# A minibinder against a Capnocytophaga adhesin head domain

The binder covered a surface with two parts. One was a face of strands and glycine-rich loops, where exposed hydrophobic side chains lay among lysines. The other was a largely hydrophobic helical stretch near the N-terminus. Both belonged to the target, a putative auto-transporter adhesin head GIN domain-containing protein from Capnocytophaga.

Target sequence, possibly a single domain of the protein: MINRLTIMNTIKNLSLQSLLFLLSCCKPLVGTKKIVFQERIIPTYSQIKVLGNADIVLTEGNVGQITVETSENVLPYIATEVKEGTLVIKLKHYGVNYVPKLRIHIPIDENFQKIAIVGKGIVTTHKNFSLRLHSLEVVLKGDGNFLGKELSTRKAILFIAGAGNIEASVTEDVQAKIMGYGNISIFGNPPQRDTNIKGSGKIEFL

Starting minibinder, 70 residues: DEIYRAFGRFMSDNPDISEEEFEAFLDAYREYVKANGDDDDDESLEATIANLEEIYAAYKSDDVSEFFND

In silico complex, binder last:
């Protein structure tokens, strides 16, 4: 819980960046230098939800076998559970958000529908990604990035609450909204476009 | 703008912000503007506060479809 009186007394002498620091309550978990790759067999999924600062690499492959790439001592704190078709990645210790390497390699297929990131994680795709989706929903909450130019979809819902960035290839219909300060770059020249910005972000068609 | 970037970082560093913590953030921002900001645009401040409130609602929601109306 943040003490309001302490915050008010210090504001007169602080920048906005210093205000952000005062509101933070995180303590890092010290990861060992040994990075390992742990394979996990999980049920199938069509959606991904990341709660924390994990980086995601989307791959083409058999849905249900993921790989966690991180410090050996960090592995027990990375929950990867499938609930109602959604792969939920949860960091069970807040300090895990500050380890130097946490990357999860997640295969998807044509049934993939949604990825939501709460945190600062970066989502990328493997090179030469050829998968084409019917629809895709991308939700960023915080400062994360979805760099999915190589993943083409016909219809997309692209949503930022915070200061993150989305790159997506959309061929038919896009709904895009930024609430805060972020950027959405849309490739593929979709003829149907519904865009909205609440705050000070940018939506571009390239 | 700097306040939206600051709030974005706040959301990233604190994955479960309570209503009390959010109100503390808003109060801190109000005092920051009062102490360091322009003295001539209360409408701009209140518009920014309303935006931050809506961003917070979207942050807490599991379904973003309601934020595409209008």
């Amino acid at each position: 819980m943040i003490n309001r009186l302490t915050i008010m007394n210090t504001i007169k002498n602080l920048s906005l960046q210093s205000l952000l620091f005062l509101l933070s309550c995180c303590k890092p978990l010290v990861g060992t230098k040994k990075i390992v790759f742990q394979e996990r067999i999980i049920p199938t999924y069509s959606q991904i939800k990341v709660l924390g600062n994990a980086d995601i690499v989307l791959t083409e492959g058999n849905v249900g076998q993921i790989t966690v790439e991180t410090s050996e001592n960090v592995l027990p704190y990375i929950a990867t559970e499938v609930k109602e078709g959604t792969l939920v990645i949860k960091l069970k210790h807040y300090g895990v958000n500050y380890v130097p390497k946490l990357r999860i390699h997640i295969p998807i297929d044509e049934n993939f529908q949604k990825i939501a990131i709460v945190g600062k994680g970066i989502v990328t795709t493997h090179k030469n990604f050829s998968l084409r989706l019917h629809s895709l929903e991308v939700v960023l909450k915080g400062d994360g990035n979805f760099l999915g130019k190589e993943l083409s979809t016909r219809k997309a819902i692209l949503f930022i609450a915070g200061a993150g960035n989305i790159e997506a290839s959309v061929t038919e219909d896009v709904q895009a909204k930024i609430m805060g300060y972020g950027n959405i770059s849309i490739f593929g020249n979709p003829p149907q476009r519904d865009t909205n910005i609440k705050g000070s972000g940018k939506i571009e068609f390239l | 703008d700097e306040i939206y970037r600051a709030f974005g970082r706040f959301m990233s560093d604190n994955p479960d912000i309570s209503e009390e913590e959010f109100e503390a953030f808003l109060d801190a921002y109000r005092e920051y503007v009062k102490a360091n900001g322009d003295d001539d645009d209360d409408e701009s401040l209140e518009a920014t506060i309303a935006n931050l409130e809506e961003i917070y609602a979207a942050y807490k929601s599991d379904d973003v479809s309601e934020f595409f109306n209008d």

All structures and binding changes here were predicted by computation, and none was observed experimentally. Each variant was made from the best design at that point, called the parent, and compared with it. Substitutions always refer to the binder.

## 1. Y4M/R5Q/F68M

In helix 1, Y4 lay against target G180, Y181 and G199, and R5 hydrogen-bonded to target Y181. In helix 4, F68 covered target I157, F159, Q175, A176 and K177. Computed binding went down, and the parent was kept. The variant could not be placed reliably. Losing two aromatic rings may have thinned the packing, but no single substitution could be blamed.

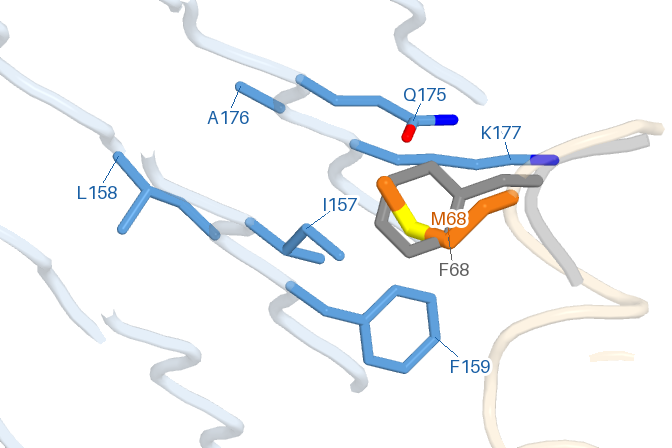
F68M beside target I157, F159, Q175 and K177, with the old side chain gray, the new one orange and target residues blue. Here and below, any dashes link polar atoms that lie close in one sampled model; the text follows the consensus of the predictions, so the two can differ.

## 2. F67K

F67 in helix 4 rested on target F159 and M179 and made a backbone hydrogen bond to target K177. The lysine variant was a poorer predicted binder and was dropped. Its binding geometry was uncertain, but a flexible, charged side chain was probably a poor replacement for a ring on this hydrophobic patch.

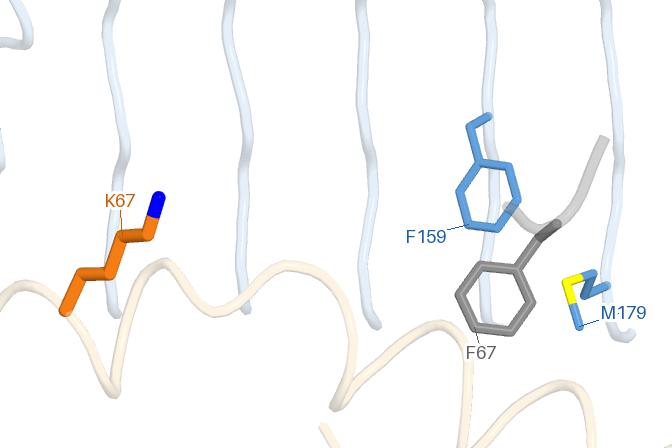
F67K laid onto the parent's pose, with target F159 and M179.

## 3. D13F

D13 in helix 1 formed a salt bridge with target K120, a hydrogen bond to target Y98 and a backbone hydrogen bond to target Y94. With phenylalanine there, computed binding was about the same, so the parent stayed. F13 kept the backbone bond and leaned on target Y98, while binder N51 lost contact with target K198. The new packing may have offset the lost polar interactions.

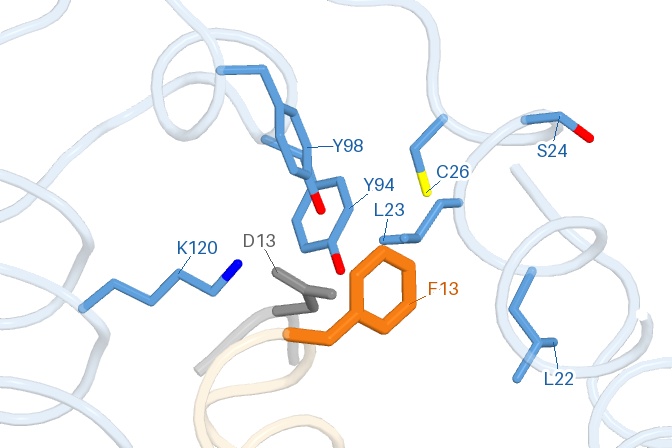
D13F with target L23, Y94, Y98 and K120.

## 4. A24Q

A24 in helix 2 only grazed target R4 and I7. The predicted effect of glutamine was neutral, and it was not adopted. The longer side chain reached target I7 more fully, while binder N51 again lost contact with target K198. Any gain was apparently too small to matter or was cancelled out.

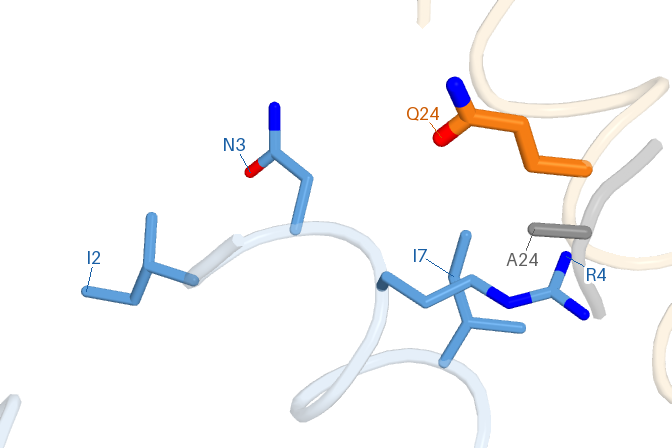
A24Q near target I2, N3, R4 and I7.

## 5. E31K

This substitution reversed the charge of E31, a helix 2 residue lying against target I11. Computed binding hardly moved, and the parent was retained. The variant's placement was too uncertain to assign contacts, so this was only weak evidence that charge mattered little here.

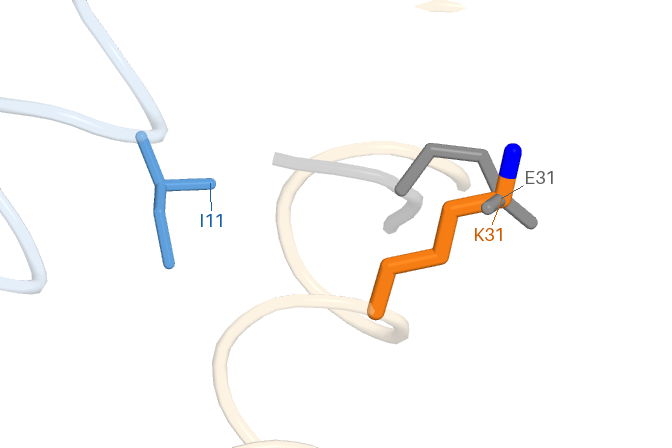
E31K next to target I11.

## 6. R5V/S12Y/Y29M

In helix 1, R5 engaged target Y181, while S12 hydrogen-bonded to the backbone of target G119 and D143 and touched target K120. Y29 in helix 2 had no consistent target contact. Together the substitutions had a negative predicted effect and were discarded. No dependable arrangement of the complex emerged. Tyrosine may have been too large for the serine's place against the loops, although the other changes could also have been responsible.

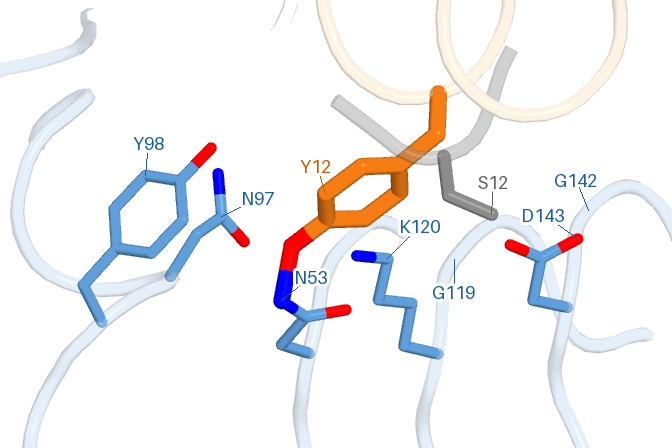
S12Y among target N53, Y98, G119, K120 and D143.

## 7. E2N

E2, in the binder's N-terminal loop, made only glancing contact with target L16 and Q17. The asparagine variant was a better predicted binder and became the parent. N2 lay against target Y181 and hydrogen-bonded to target S200, and binder D70 gained a salt bridge with target K177. A short, neutral amide, able to donate and accept hydrogen bonds, plausibly suited these target loops better than glutamate did.

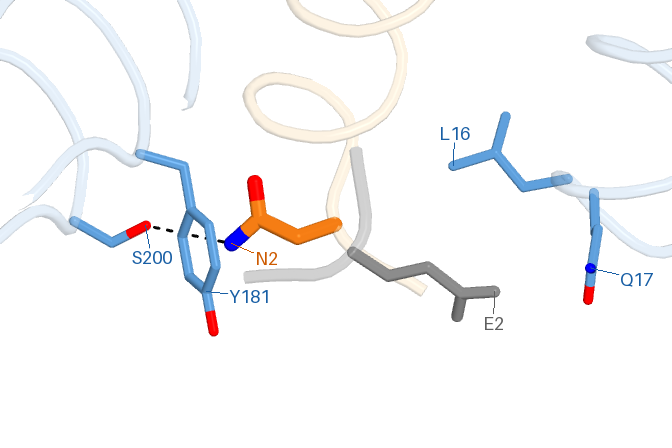
E2N with target L16, Q17, Y181 and S200.

## 8. N2D/A35E/Y59L

N2 contacted target Y181 and S200, and A35 in helix 2 touched target K12. Y59 in helix 3 lay along target K141 and made a backbone hydrogen bond to it. Computed binding went down, leaving the parent in place. The new contacts could not be established, and the effect of the added negative charges could not be separated from that of removing the tyrosine.

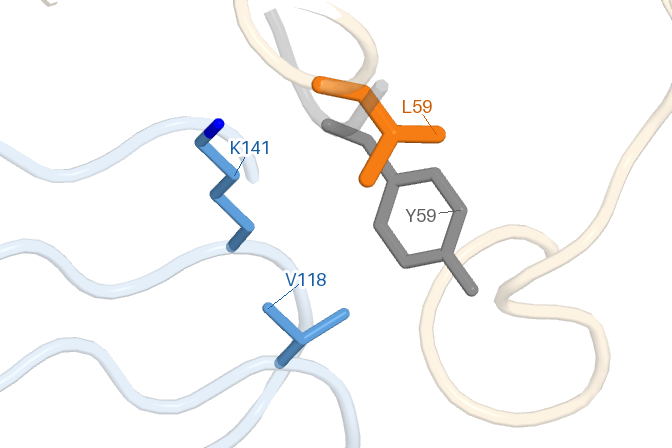
Y59L beside target V118 and K141.

## 9. Y59L

Here the only residue replaced was Y59, the neighbour of target K141. The predicted effect was negative, and the variant was set aside. The model offered no trustworthy placement to explain why. In this parent, the ring's contact with the lysine may have helped to seat helix 3.

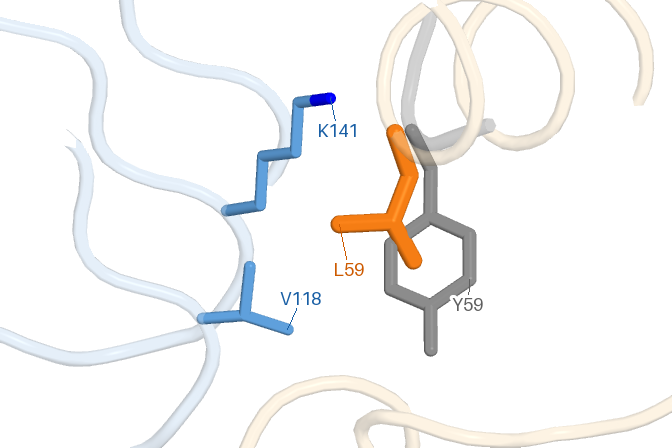
Y59L laid onto the parent's pose, with target V118 and K141.

## 10. G8A/N51V/Y59L

G8 in helix 1 skimmed target G142, D143, G162 and A163. In helix 3, N51 touched target K198 and Y59 engaged target K141. Computed binding went up sharply, and all three substitutions were carried forward.

A8 nestled against target G142, G162 and A163, and V51 stayed against target K198. L59 only brushed target V118 and K141. Binder M11 and I55 gained packing against target K141 and A161, respectively, while binder S12 and A58 lost theirs against target D143 and M179.

Alanine may have filled a small gap and steadied the helix, and valine may have suited the hydrocarbon part of the lysine. Since Y59L alone had been unfavourable, the gain probably depended on one or both of its companions, but neither was tested separately.

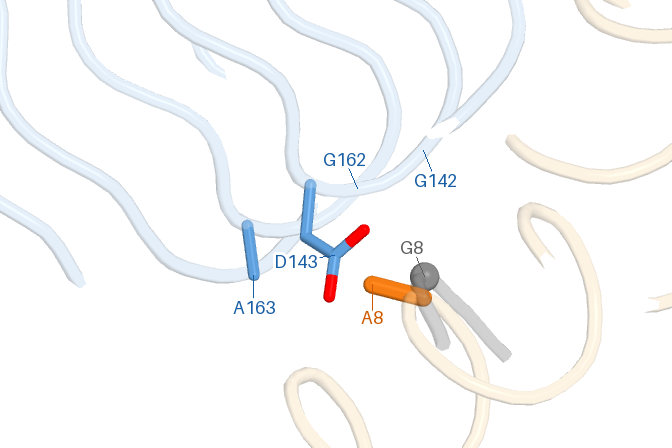
G8A facing target G142, D143, G162 and A163.

## 11. D1F

D1, the binder's first residue, had no lasting target contact in this parent. Phenylalanine had a positive predicted effect and was kept. F1 settled against target L16 in the helical stretch. The likely benefit was that an unengaged charge gave way to a ring able to cover exposed hydrophobic surface.

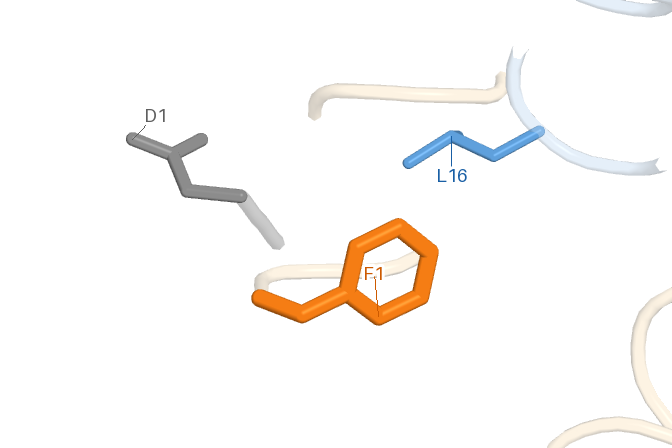
D1F beside target L16.

## 12. N36I/I55T/F67Y

N36 in helix 2 had no regular partner on the target. I55 in helix 3 sat on target A161 and M179, and F67 covered target F159 and M179, with a backbone bond to target K177. This variant was a far poorer predicted binder and was rejected. Its position on the target was unresolved. Bringing two hydroxyl groups into the hydrophobic patch was a plausible cause, though the individual effects were unknown.

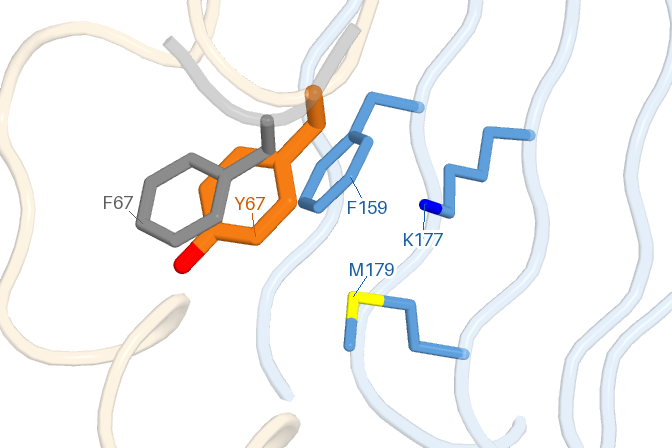
F67Y with target F159, K177 and M179.

## 13. F10L

F10 in helix 1 rested against target L23. Computed binding went up with leucine, and this variant became the parent. L10 touched the same target residue, so the contacts did not explain the gain. Leucine may have fitted more comfortably or better supported the helix.

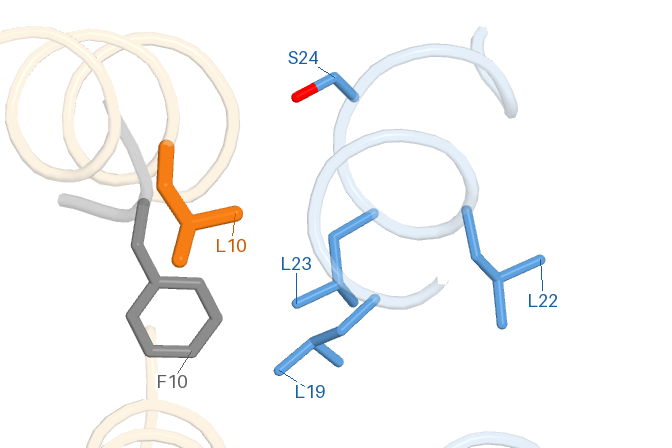
F10L near target L19, L22, L23 and S24.

## 14. I3V

I3 in helix 1 was only just in contact with target L16. Shortening it to valine left computed binding essentially unchanged, and the parent stayed. V3 had no persistent target contact. Elsewhere, binder R9 gained a salt bridge with target D143, and binder M11 reached target G142. The extra carbon of isoleucine seemed to contribute little.

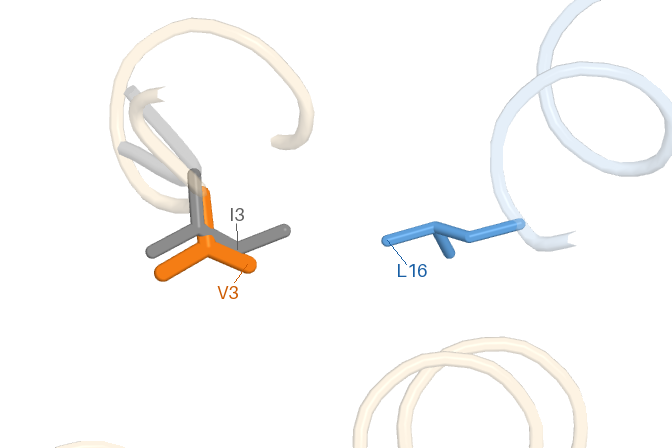
I3V near target L16.

## 15. A8F

A8 in helix 1 pressed against target G142, G162 and A163. The predicted effect of phenylalanine was strongly negative, so alanine remained. The complex could not be modelled with confidence. The binder helix passed close to the target backbone here, probably leaving room for a methyl group but not for an aromatic ring.

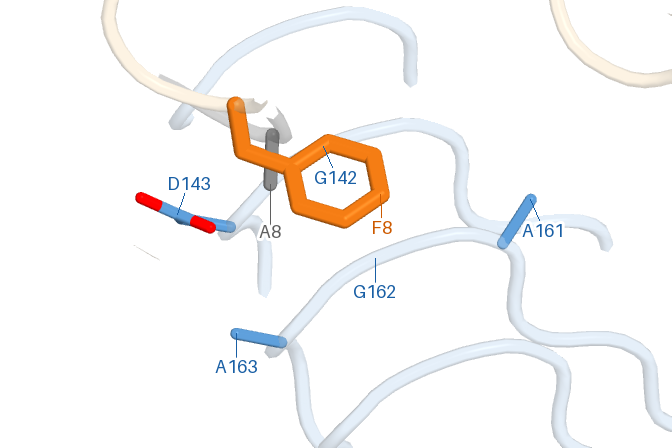
A8F facing target G142, D143, A161, G162 and A163.

## 16. I55M

I55 in helix 3 contacted target A161 and M179. The methionine variant was a comparable predicted binder and did not replace the parent. M55 lay against target M179 and G180, binder M11 picked up target A161, and binder S12 lost a hydrogen bond to target D143. A flexible hydrophobic side chain apparently redistributed the packing without improving it.

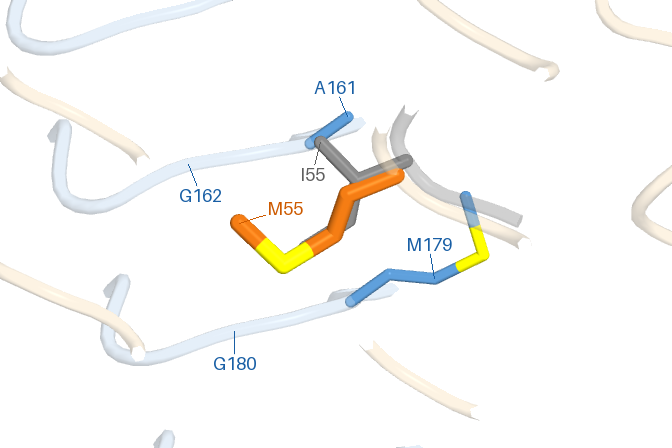
I55M with target A161, G162, M179 and G180.

## 17. F68L

F68 in helix 4 spread across target I157, F159, Q175, A176 and K177. Leucine made no appreciable difference to computed binding and was not carried forward. L68 still touched target I157, F159 and Q175 and added a backbone hydrogen bond to the last of these, while binder M11 reached target G142. This suggested that hydrophobic cover was enough here, even without a ring.

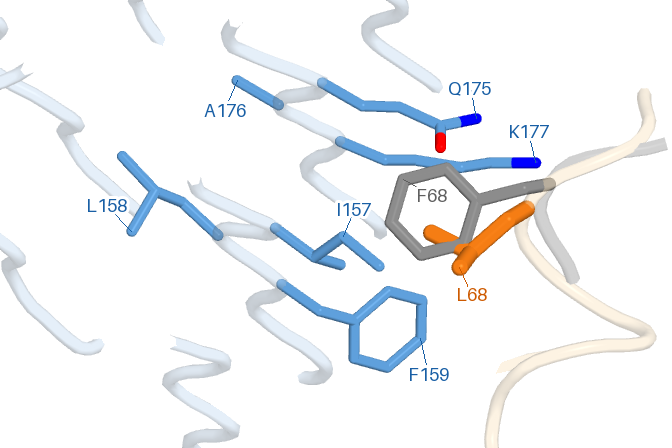
F68L beside target I157, F159, Q175, A176 and K177.

## The final design

The best design was variant 13, which carried D1F/E2N/G8A/F10L/N51V/Y59L. It was a far better predicted binder than the starting design, and its interface was modelled with confidence.

Final sequence: FNIYRAFARLMSDNPDISEEEFEAFLDAYREYVKANGDDDDDESLEATIAVLEEIYAALKSDDVSEFFND

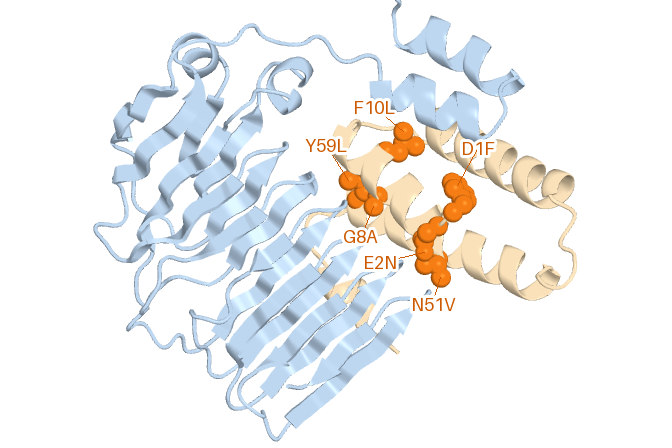
The whole final complex, with the target pale blue, the binder pale orange and side chains that differ from the start as orange spheres.

## What the predictions favoured

On the strand face, the predictions favoured hydrophobic side chains at binder positions 55, 64, 67 and 68, covering the patch around target F159 and M179. Methionine was tolerated at 55 and leucine at 68, whereas no variant that replaced F67 matched its parent. Alongside the patch, binder E54 and D62 formed salt bridges with target K198 and K49, though neither they nor binder V64 were varied.

Against the target loops, the preferred binder residues were small or polar: alanine at 8, asparagine at 2 and the original serine at 12. Binder Y4 and R5 covered target Y181. Positions 4, 5, 12 and 51 changed only in combinations, so their individual needs remained uncertain, and leucine at 59 was acceptable only alongside G8A/N51V. On the helical stretch, computed binding benefited from binder F1 against target L16 and binder L10 against target L23.

The clearest things to avoid were a bulky side chain at binder position 8 and lysine at 67. More tentatively, the predictions disfavoured adding polar groups over the hydrophobic patch of the strand face.